# Editing an antibody against a bacterial FeoA-like domain

The binder covers a surface made of a helix, an adjacent strand and nearby loops on a bacterial ferrous iron transporter FeoA-like domain-containing protein. It is an antibody Fv. All structures and binding effects here are computed predictions, not laboratory measurements.

Target: MSKLSQLAVGQEAVIASIDATNVAAVRLMEMGMTPGCSVKMIGSAPFGDPLEVEIRGYHLSLRKTEADLVELVS

Starting design: VH: EVQLVESGGGVVQPGGSLRLSCVASGFTSPVDVTNWVRQAPGKGLEWVAFVVSIGNIKYYAESVRGRFTISRDDSKNTVFLQMDSLRPEDTAIYYCAKREPPPPGGSASVPLGHWGQGTLVTVSS VL: QSALTQPASVSGSPGQSITISCTGTTSDVGYVFYVSWYQQHPGKAPKAIIFDVSKRPSGISNRFSGSKFGNTASLTISGLQAEDEADYYCAASTDDRPALFGGGTKVTVL

Folding the sequences together gives this model.
Amino acid sequence: MSKLSQLAVGQEAVIASIDATNVAAVRLMEMGMTPGCSVKMIGSAPFGDPLEVEIRGYHLSLRKTEADLVELVS
Amino acid sequence: EVQLVESGGGVVQPGGSLRLSCVASGFTSPVDVTNWVRQAPGKGLEWVAFVVSIGNIKYYAESVRGRFTISRDDSKNTVFLQMDSLRPEDTAIYYCAKREPPPPGGSASVPLGHWGQGTLVTVSS
Amino acid sequence: QSALTQPASVSGSPGQSITISCTGTTSDVGYVFYVSWYQQHPGKAPKAIIFDVSKRPSGISNRFSGSKFGNTASLTISGLQAEDEADYYCAASTDDRPALFGGGTKVTVL
Repeated sequence: MSKLSQLAVGQEAVIASIDATNVAAVRLMEMGMTPGCSVKMIGSAPFGDPLEVEIRGYHLSLRKTEADLVELVS
Repeated sequence: EVQLVESGGGVVQPGGSLRLSCVASGFTSPVDVTNWVRQAPGKGLEWVAFVVSIGNIKYYAESVRGRFTISRDDSKNTVFLQMDSLRPEDTAIYYCAKREPPPPGGSASVPLGHWGQGTLVTVSS
Repeated sequence: QSALTQPASVSGSPGQSITISCTGTTSDVGYVFYVSWYQQHPGKAPKAIIFDVSKRPSGISNRFSGSKFGNTASLTISGLQAEDEADYYCAASTDDRPALFGGGTKVTVL
């Protein structure tokens, strides 16, 4: 299973699952990051943090440690 | 036009119970999260608990874990906070609050923009 | 043990600028990254005035501005007015709660 933090810039994937045992995952789900949604890696700030992704037609800025909570299909 | 209305506050003795309600209207989101935030008289804001519509995920502040239970009734667009084993330090105004839905094509980093008026809970002998 | 430290009070005269600080502990480094600010008048619910460090919700005056340096976020109120007299809270997410609030700052307009 690949993690969202490992998705290359410009690539899309489908979210398989999110680690809901971590409170930070709730912020992501609150912003619409849910299983079955497509996500696209837009880029990252210097030093790789934060990341910016596109989901549901909008951009979400998240830390690499938050992106590690998100598992991708494929 | 999001509106949140709390109810169920009152005066109880230590060890007693109360059930608070938060009725929401005008809110539409694929993921619905309701927070409870309390404020003791003359004090600051303290996050208490939340519940997430997807997966019925619930989280509690350590100060209330094991004594408070949050739940949802989606058919009535209502969130409840069951408060058991109440202590004098639980005396506070209890607010329910929700974040703004993310705007299309914009940043998803949004504040707790929707708050109810609060309901007062007083725990005293 | 996470905490956000704010001054207890700040005062200024009409037309002045004031700044309120919000500092996380070492264990909170990085949580100030997404800080938000809330204004609360007596007897009223809190109102969001700044989010994502420096962004304003619709309808919030540009007299309110936010910034961050290191582990400290700041709220600046320029052109201070009587209606700005209120309590102000910073908030950030932590590992164990979605909103950790600072202790609050009472702003007095002289």

H: and L: mark the binder's heavy and light chains, and unprefixed residues belong to the target. Numbering is sequential along each chain. Each trial edits the incumbent, the best design so far.

## Trial 1: H:Y59D + H:G105L + H:S109L + L:Y31N

Q: How do these edits affect the bound state?

A: It is predicted to be greatly destabilised, with no reliable pose. In CDR-H2, H:Tyr59 lies against Val23 and Val26 and hydrogen-bonds to the backbone of Ala20 and Asn22. Aspartate lacks that reach and nonpolar surface. Leucine may also strain the CDR-H3 backbone where H:Gly105 bonds to Gly57.

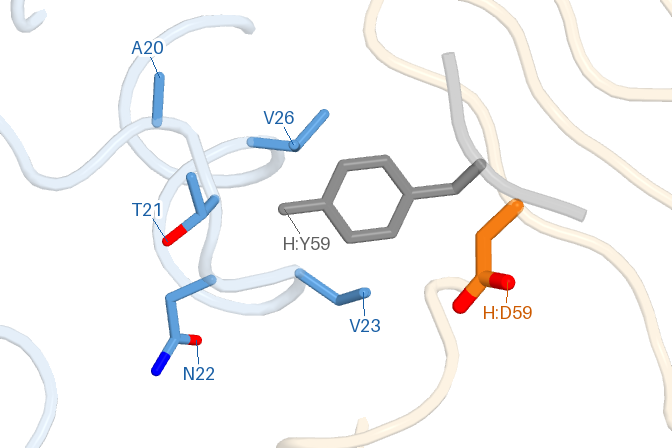
H:Y59D near Ala20, Val23 and Val26, with the old side chain gray, the new one orange and target residues blue. These views use one predicted model apiece and draw its polar contacts as dashes; the text counts only contacts that most of the models share.

## Trial 2: H:S107Q + H:A108I + L:S93E + L:D96W

Q: Do these edits make the binder less effective?

A: Yes, far less, by prediction. H:Ala108 nestles against Met31, Tyr58 and Leu60 and pairs with the His59 backbone, while the other edited residues only graze the target. Branched isoleucine might crowd this spot, but no dependable pose emerges to show it.

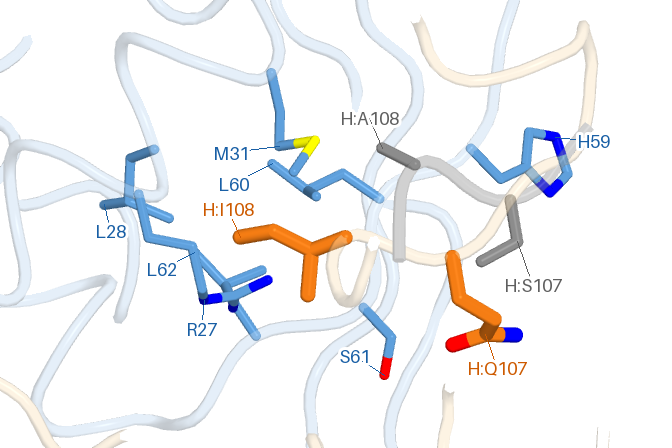
H:A108I and H:S107Q, overlaid on the earlier pose, near Met31, His59 and Leu60.

## Trial 3: L:Y31Q

Q: Is this edit worth making?

A: Probably, yes: a gain in binding is predicted, and this becomes the incumbent. L:Tyr31 in CDR-L1 only brushes Arg63, and glutamine makes no lasting contact. Packing of H:Pro30 on Arg56 and H:Tyr59 on Val23 is lost, so the contacts do not explain the gain.

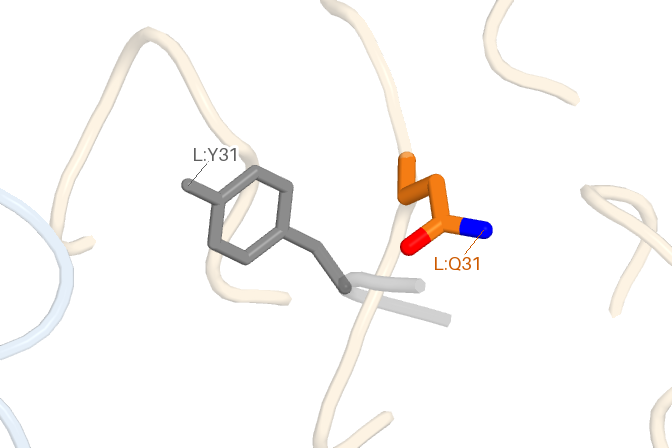
L:Y31Q, with the old binder overlaid on the new pose and no target residue close enough to draw.

## Trial 4: H:P30D + H:A108D + L:R97Y

Q: Is binding gained or reduced?

A: Neither; predicted binding is about the same, so the incumbent stays. H:Asp30 in CDR-H1 forms a salt bridge with Arg56. H:Asp108 keeps the backbone bond that alanine now makes to Arg27 and adds one to the Ser61 backbone. L:Tyr97, like arginine, just skims Val23. Packing lost elsewhere, including H:Phe50 on Glu30, may offset the additions.

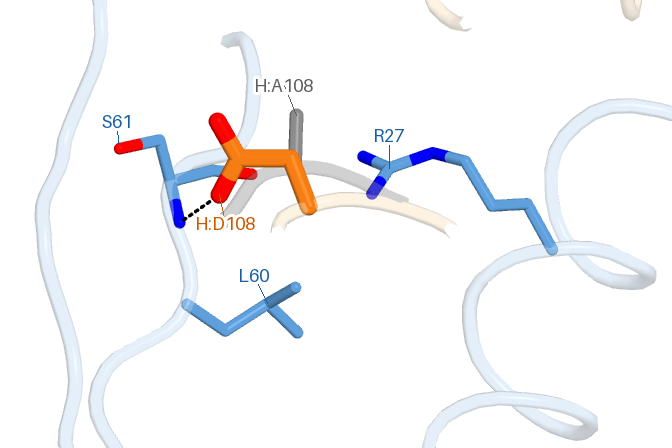
H:A108D beside Arg27, Leu60 and Ser61.

## Trial 5: H:V31I + H:S109Y + L:Y34F

Q: These edits would impair recognition of the target. True?

A: True, severely: the prediction finds no convincing pose. Phenylalanine lacks the hydroxyl through which L:Tyr34 bonds to Arg27 and Glu66. The other edits add bulk where H:Val31 meets Gly32 and H:Ser109 skirts Arg27 and Met31. Any of these could contribute.

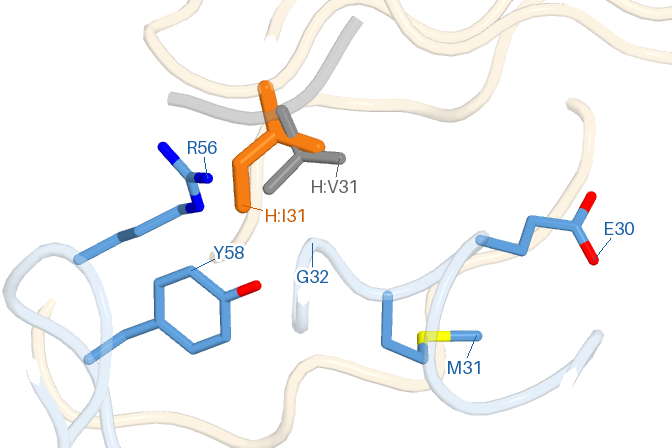
H:V31I near Glu30, Met31 and Gly32.

## Trial 6: H:V52F + H:S109K + L:F33V + L:Y34F

Q: What happens to the bound state?

A: It is predicted to be strongly destabilised, and the pose is uncertain. The L:Tyr34 hydroxyl goes again, along with the L:Phe33 ring that rests on Arg63. H:Lys109 would bring positive charge near Arg27, and H:Phe52 a large ring near Met29 and Glu30.

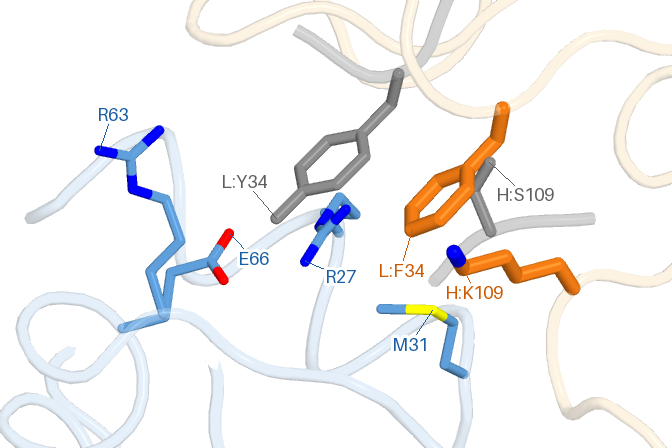
L:Y34F and H:S109K near Arg27, Met31, Arg63 and Glu66.

## Trial 7: H:V33H + H:S107V + L:D95V

Q: Is the binder less effective with these edits?

A: Yes, predicted binding falls steeply. H:Val33 sits against Glu30, whereas histidine hardly reaches it. H:Val107 preserves serine's backbone bonds to His59 and Ser61, and L:Val95 stays marginal beside Val23. Weaker packing on Glu30 may matter, but the contacts explain little of so large a drop.

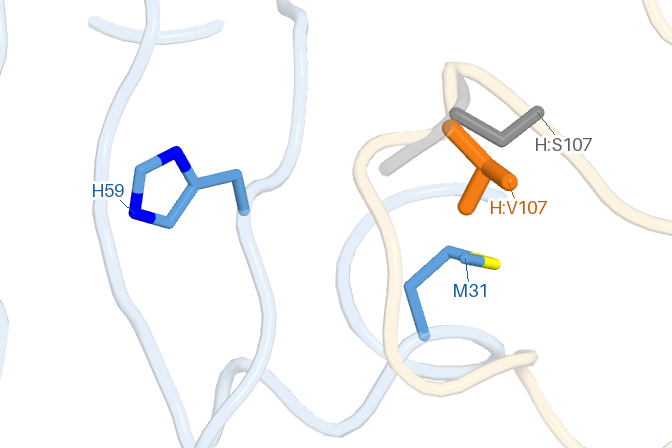
H:S107V beside Met31 and His59.

## Trial 8: H:S109G + L:F33P + L:Y34W + L:P98G

Q: Are these edits worth making?

A: Probably not; a large fall in binding is predicted. L:Trp34 spreads over Ala24, Arg27, Leu28 and Glu66 but loses tyrosine's hydrogen bonds. L:Pro33 still meets Arg63. In CDR-L3, glycine gives up the packing of L:Pro98 on Val23 and Val26, and both new glycines may loosen their loops.

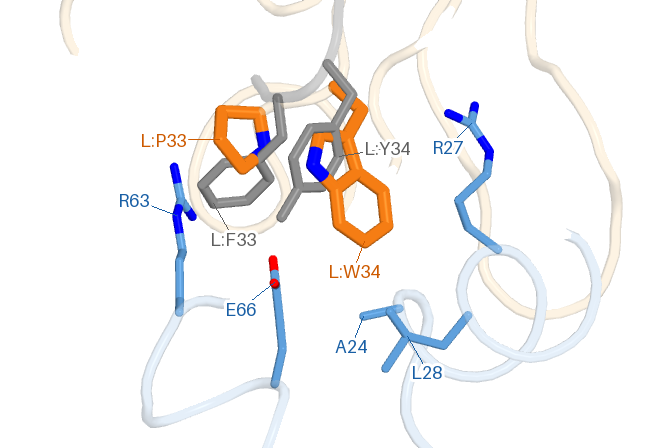
L:Y34W and L:F33P near Ala24, Arg27, Leu28, Arg63 and Glu66.

## Trial 9: H:R99Y + L:Y34Q + L:D96W

Q: Does binding rise or fall?

A: It is predicted to fall sharply, leaving no trustworthy pose. H:Arg99 in CDR-H3 forms a salt bridge with Glu30 that neutral tyrosine cannot supply. L:Gln34 can hydrogen-bond but has no ring to lay against Arg27. Both flanking charges thus probably lose a partner, while L:Trp96 adds bulk near Val23.

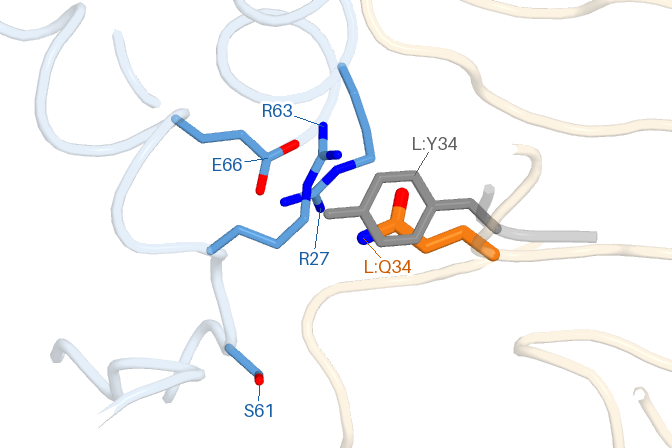
L:Y34Q, overlaid on the earlier pose, near Arg27, Ser61 and Glu66.

## Trial 10: H:I54M + H:S109R + L:F33K

Q: Recognition would suffer with these edits. True?

A: True; the predicted loss is large and no pose is well supported. H:Arg109 would sit near Arg27 and L:Lys33 near Arg63, so repulsion is plausible. It cannot explain every result at H:109, since variants with neutral residues there also lose ground. H:Met54 additionally replaces the isoleucine resting on Thr34.

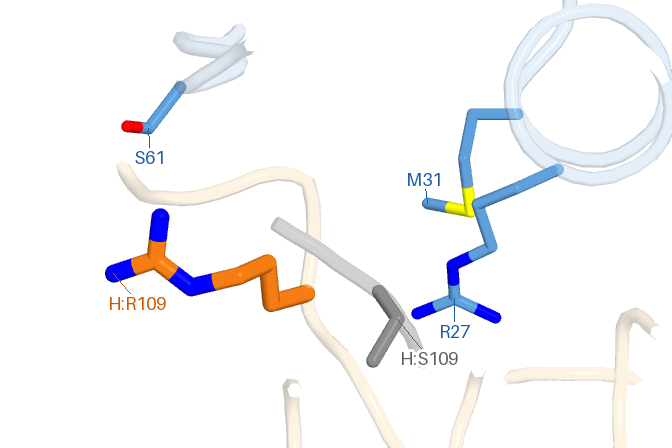
H:S109R near Arg27, Met31 and Ser61.

## Trial 11: H:A108P + L:F33L + L:Y34D + L:P57L

Q: How would you characterise the impact on the bound state?

A: It is destabilised in the model, and the pose shifts. H:Pro108 settles against Leu28 and Leu62, without alanine's backbone bond to Arg27. L:Asp34 is only loosely near Arg27 and Arg63, suggesting that opposite charge cannot replace tyrosine's fit. L:Leu33 still meets Arg63, and L:Leu57 has no regular contact.

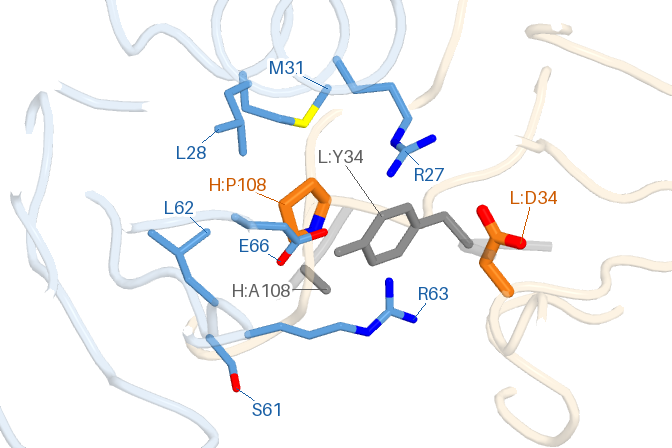
H:A108P and L:Y34D near Arg27, Leu28, Leu62 and Arg63.

## Trial 12: H:P30D + H:I54V + H:P111F + L:P98G

Q: Do these edits leave the binder less effective?

A: Yes, much less in the prediction, which settles on no pose. H:Asp30 lies toward Arg56, and H:Val54 trims the side chain facing Thr34. L:Gly98 again removes the ring covering Val23 and Val26. H:Pro111 has no stable contact but may shape CDR-H3, so losing prolines could disturb the loops.

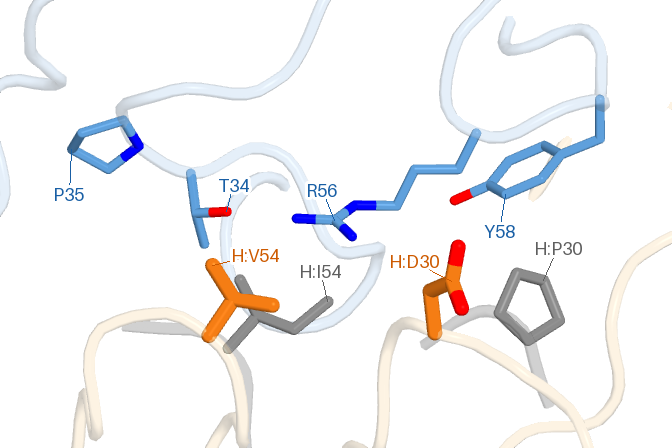
H:I54V and H:P30D near Thr34, Pro35, Arg56 and Tyr58.

## Trial 13: H:F50K + H:I54V + H:A108D

Q: Is this combination worthwhile?

A: Probably, yes. Binding is predicted to improve, and all three edits enter the incumbent. H:Lys50 in CDR-H2 keeps phenylalanine's contact with Val26 and adds a salt bridge to Glu30; its hydrocarbon stem and charged tip suit that mixed patch. H:Val54 still meets Thr34, and H:Asp108 again bonds to Arg27 and Ser61. No edit is tested alone, so none gets sole credit.

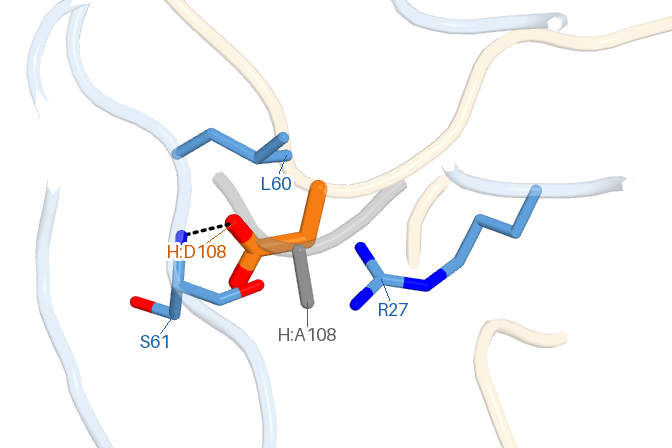
H:A108D next to Arg27, Leu60 and Ser61.

## Trial 14: L:Q31F

Q: Is binding gained or reduced with this edit?

A: Greatly reduced, by prediction. Phenylalanine reaches Val23 and Ala24, where glutamine had no lasting contact. Meanwhile H:Lys50 leaves Val26, H:Val52 leaves Met29 and H:Ile57 leaves Ala20. The new contact may come at the expense of CDR-H2's seating.

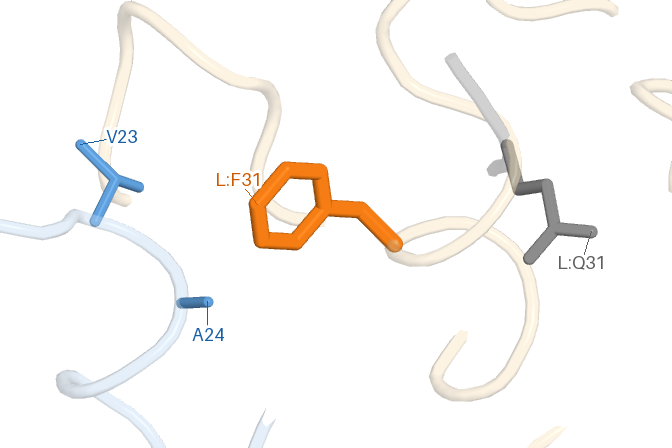
L:Q31F beside Val23 and Ala24, with the old binder overlaid on the new pose.

## Trial 15: H:S107F

Q: This edit would impair recognition. True?

A: True; predicted recognition drops sharply and no credible pose remains. H:Ser107 only lightly touches Met31, His59 and Leu60, yet this edit alone causes the loss. The loop probably has little room here, consistent with the earlier variants carrying glutamine or valine.

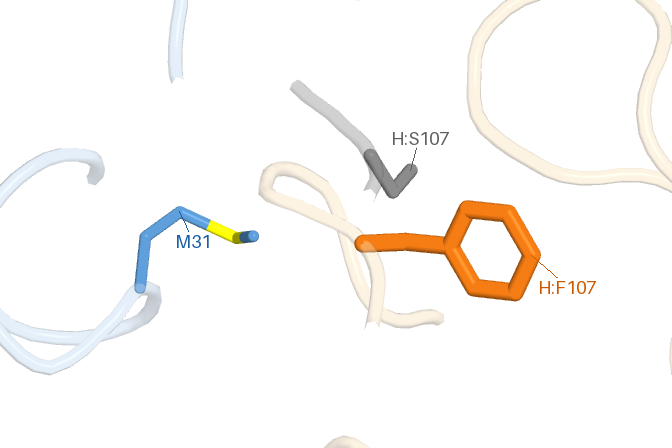
H:S107F, overlaid on the earlier pose, beside Met31.

## Trial 16: H:P30D + H:V52L + L:Q31F + L:R97Y

Q: What do these edits do to the bound state?

A: It is predicted to be stabilised, and all four are kept. H:Asp30 turns packing on Arg56 into a salt bridge, H:Leu52 maintains contact with Met29, and L:Tyr97 stays peripheral. H:Arg99 trades its Glu30 salt bridge for a bond to that residue's backbone. L:Phe31, costly alone, now makes no steady contact, so its effect appears to depend on the accompanying edits.

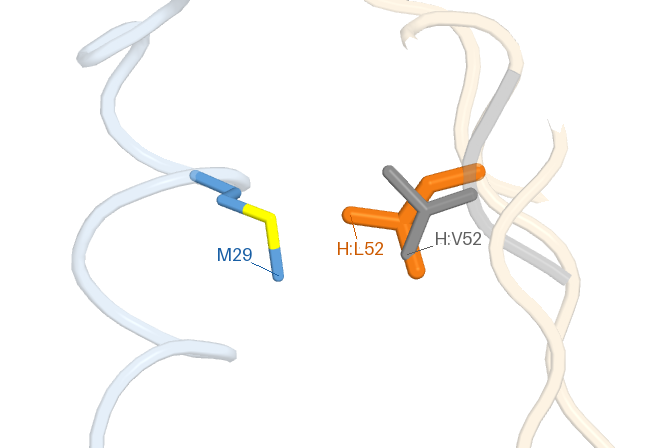
H:V52L beside Met29.

## What this target wants from a binder

The trial 16 design is the overall best, with a confidently modelled interface and predicted binding far better than the start's. It carries H:P30D + H:F50K + H:V52L + H:I54V + H:A108D + L:Y31F + L:R97Y.

Final design: VH: EVQLVESGGGVVQPGGSLRLSCVASGFTSDVDVTNWVRQAPGKGLEWVAKVLSVGNIKYYAESVRGRFTISRDDSKNTVFLQMDSLRPEDTAIYYCAKREPPPPGGSDSVPLGHWGQGTLVTVSS VL: QSALTQPASVSGSPGQSITISCTGTTSDVGFVFYVSWYQQHPGKAPKAIIFDVSKRPSGISNRFSGSKFGNTASLTISGLQAEDEADYYCAASTDDYPALFGGGTKVTVL

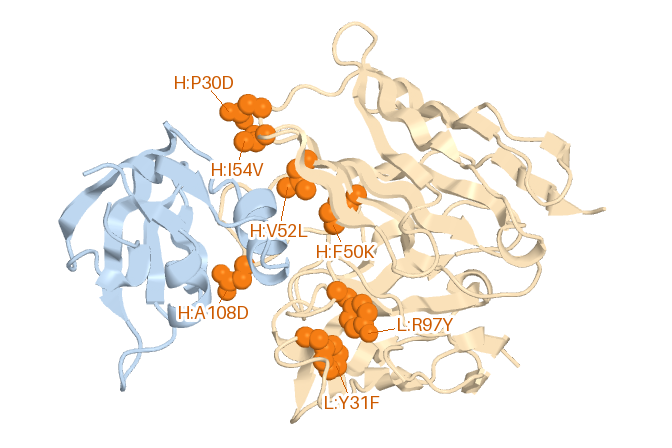
The final complex, with the target pale blue, the binder pale orange and side chains that differ from the start as orange spheres.

The predictions favor complementary charges: H:Lys50 against Glu30, with H:Arg99 alongside, H:Asp30 against Arg56, and L:Asp95 against Arg63. Arg27 is held by L:Tyr34 and the backbone of H:Asp108, whose side chain bonds to Ser61.

They also favor modest nonpolar side chains on the exposed helix and loops: H:Leu52 and H:Ile57 on Met29, H:Val54 on Thr34, H:Pro102 and H:Val110 on Met31, and L:Pro98 on Val23. H:Tyr59 supplies a ring for Val26 and a hydroxyl for the Ala20 backbone.

The clearest thing to avoid is a bulky ring at H:107. Every variant replacing L:Tyr34, H:Ser109 or L:Pro98 is also predicted to bind worse, though always alongside other edits. At L:31, phenylalanine is favored only as part of the final combination.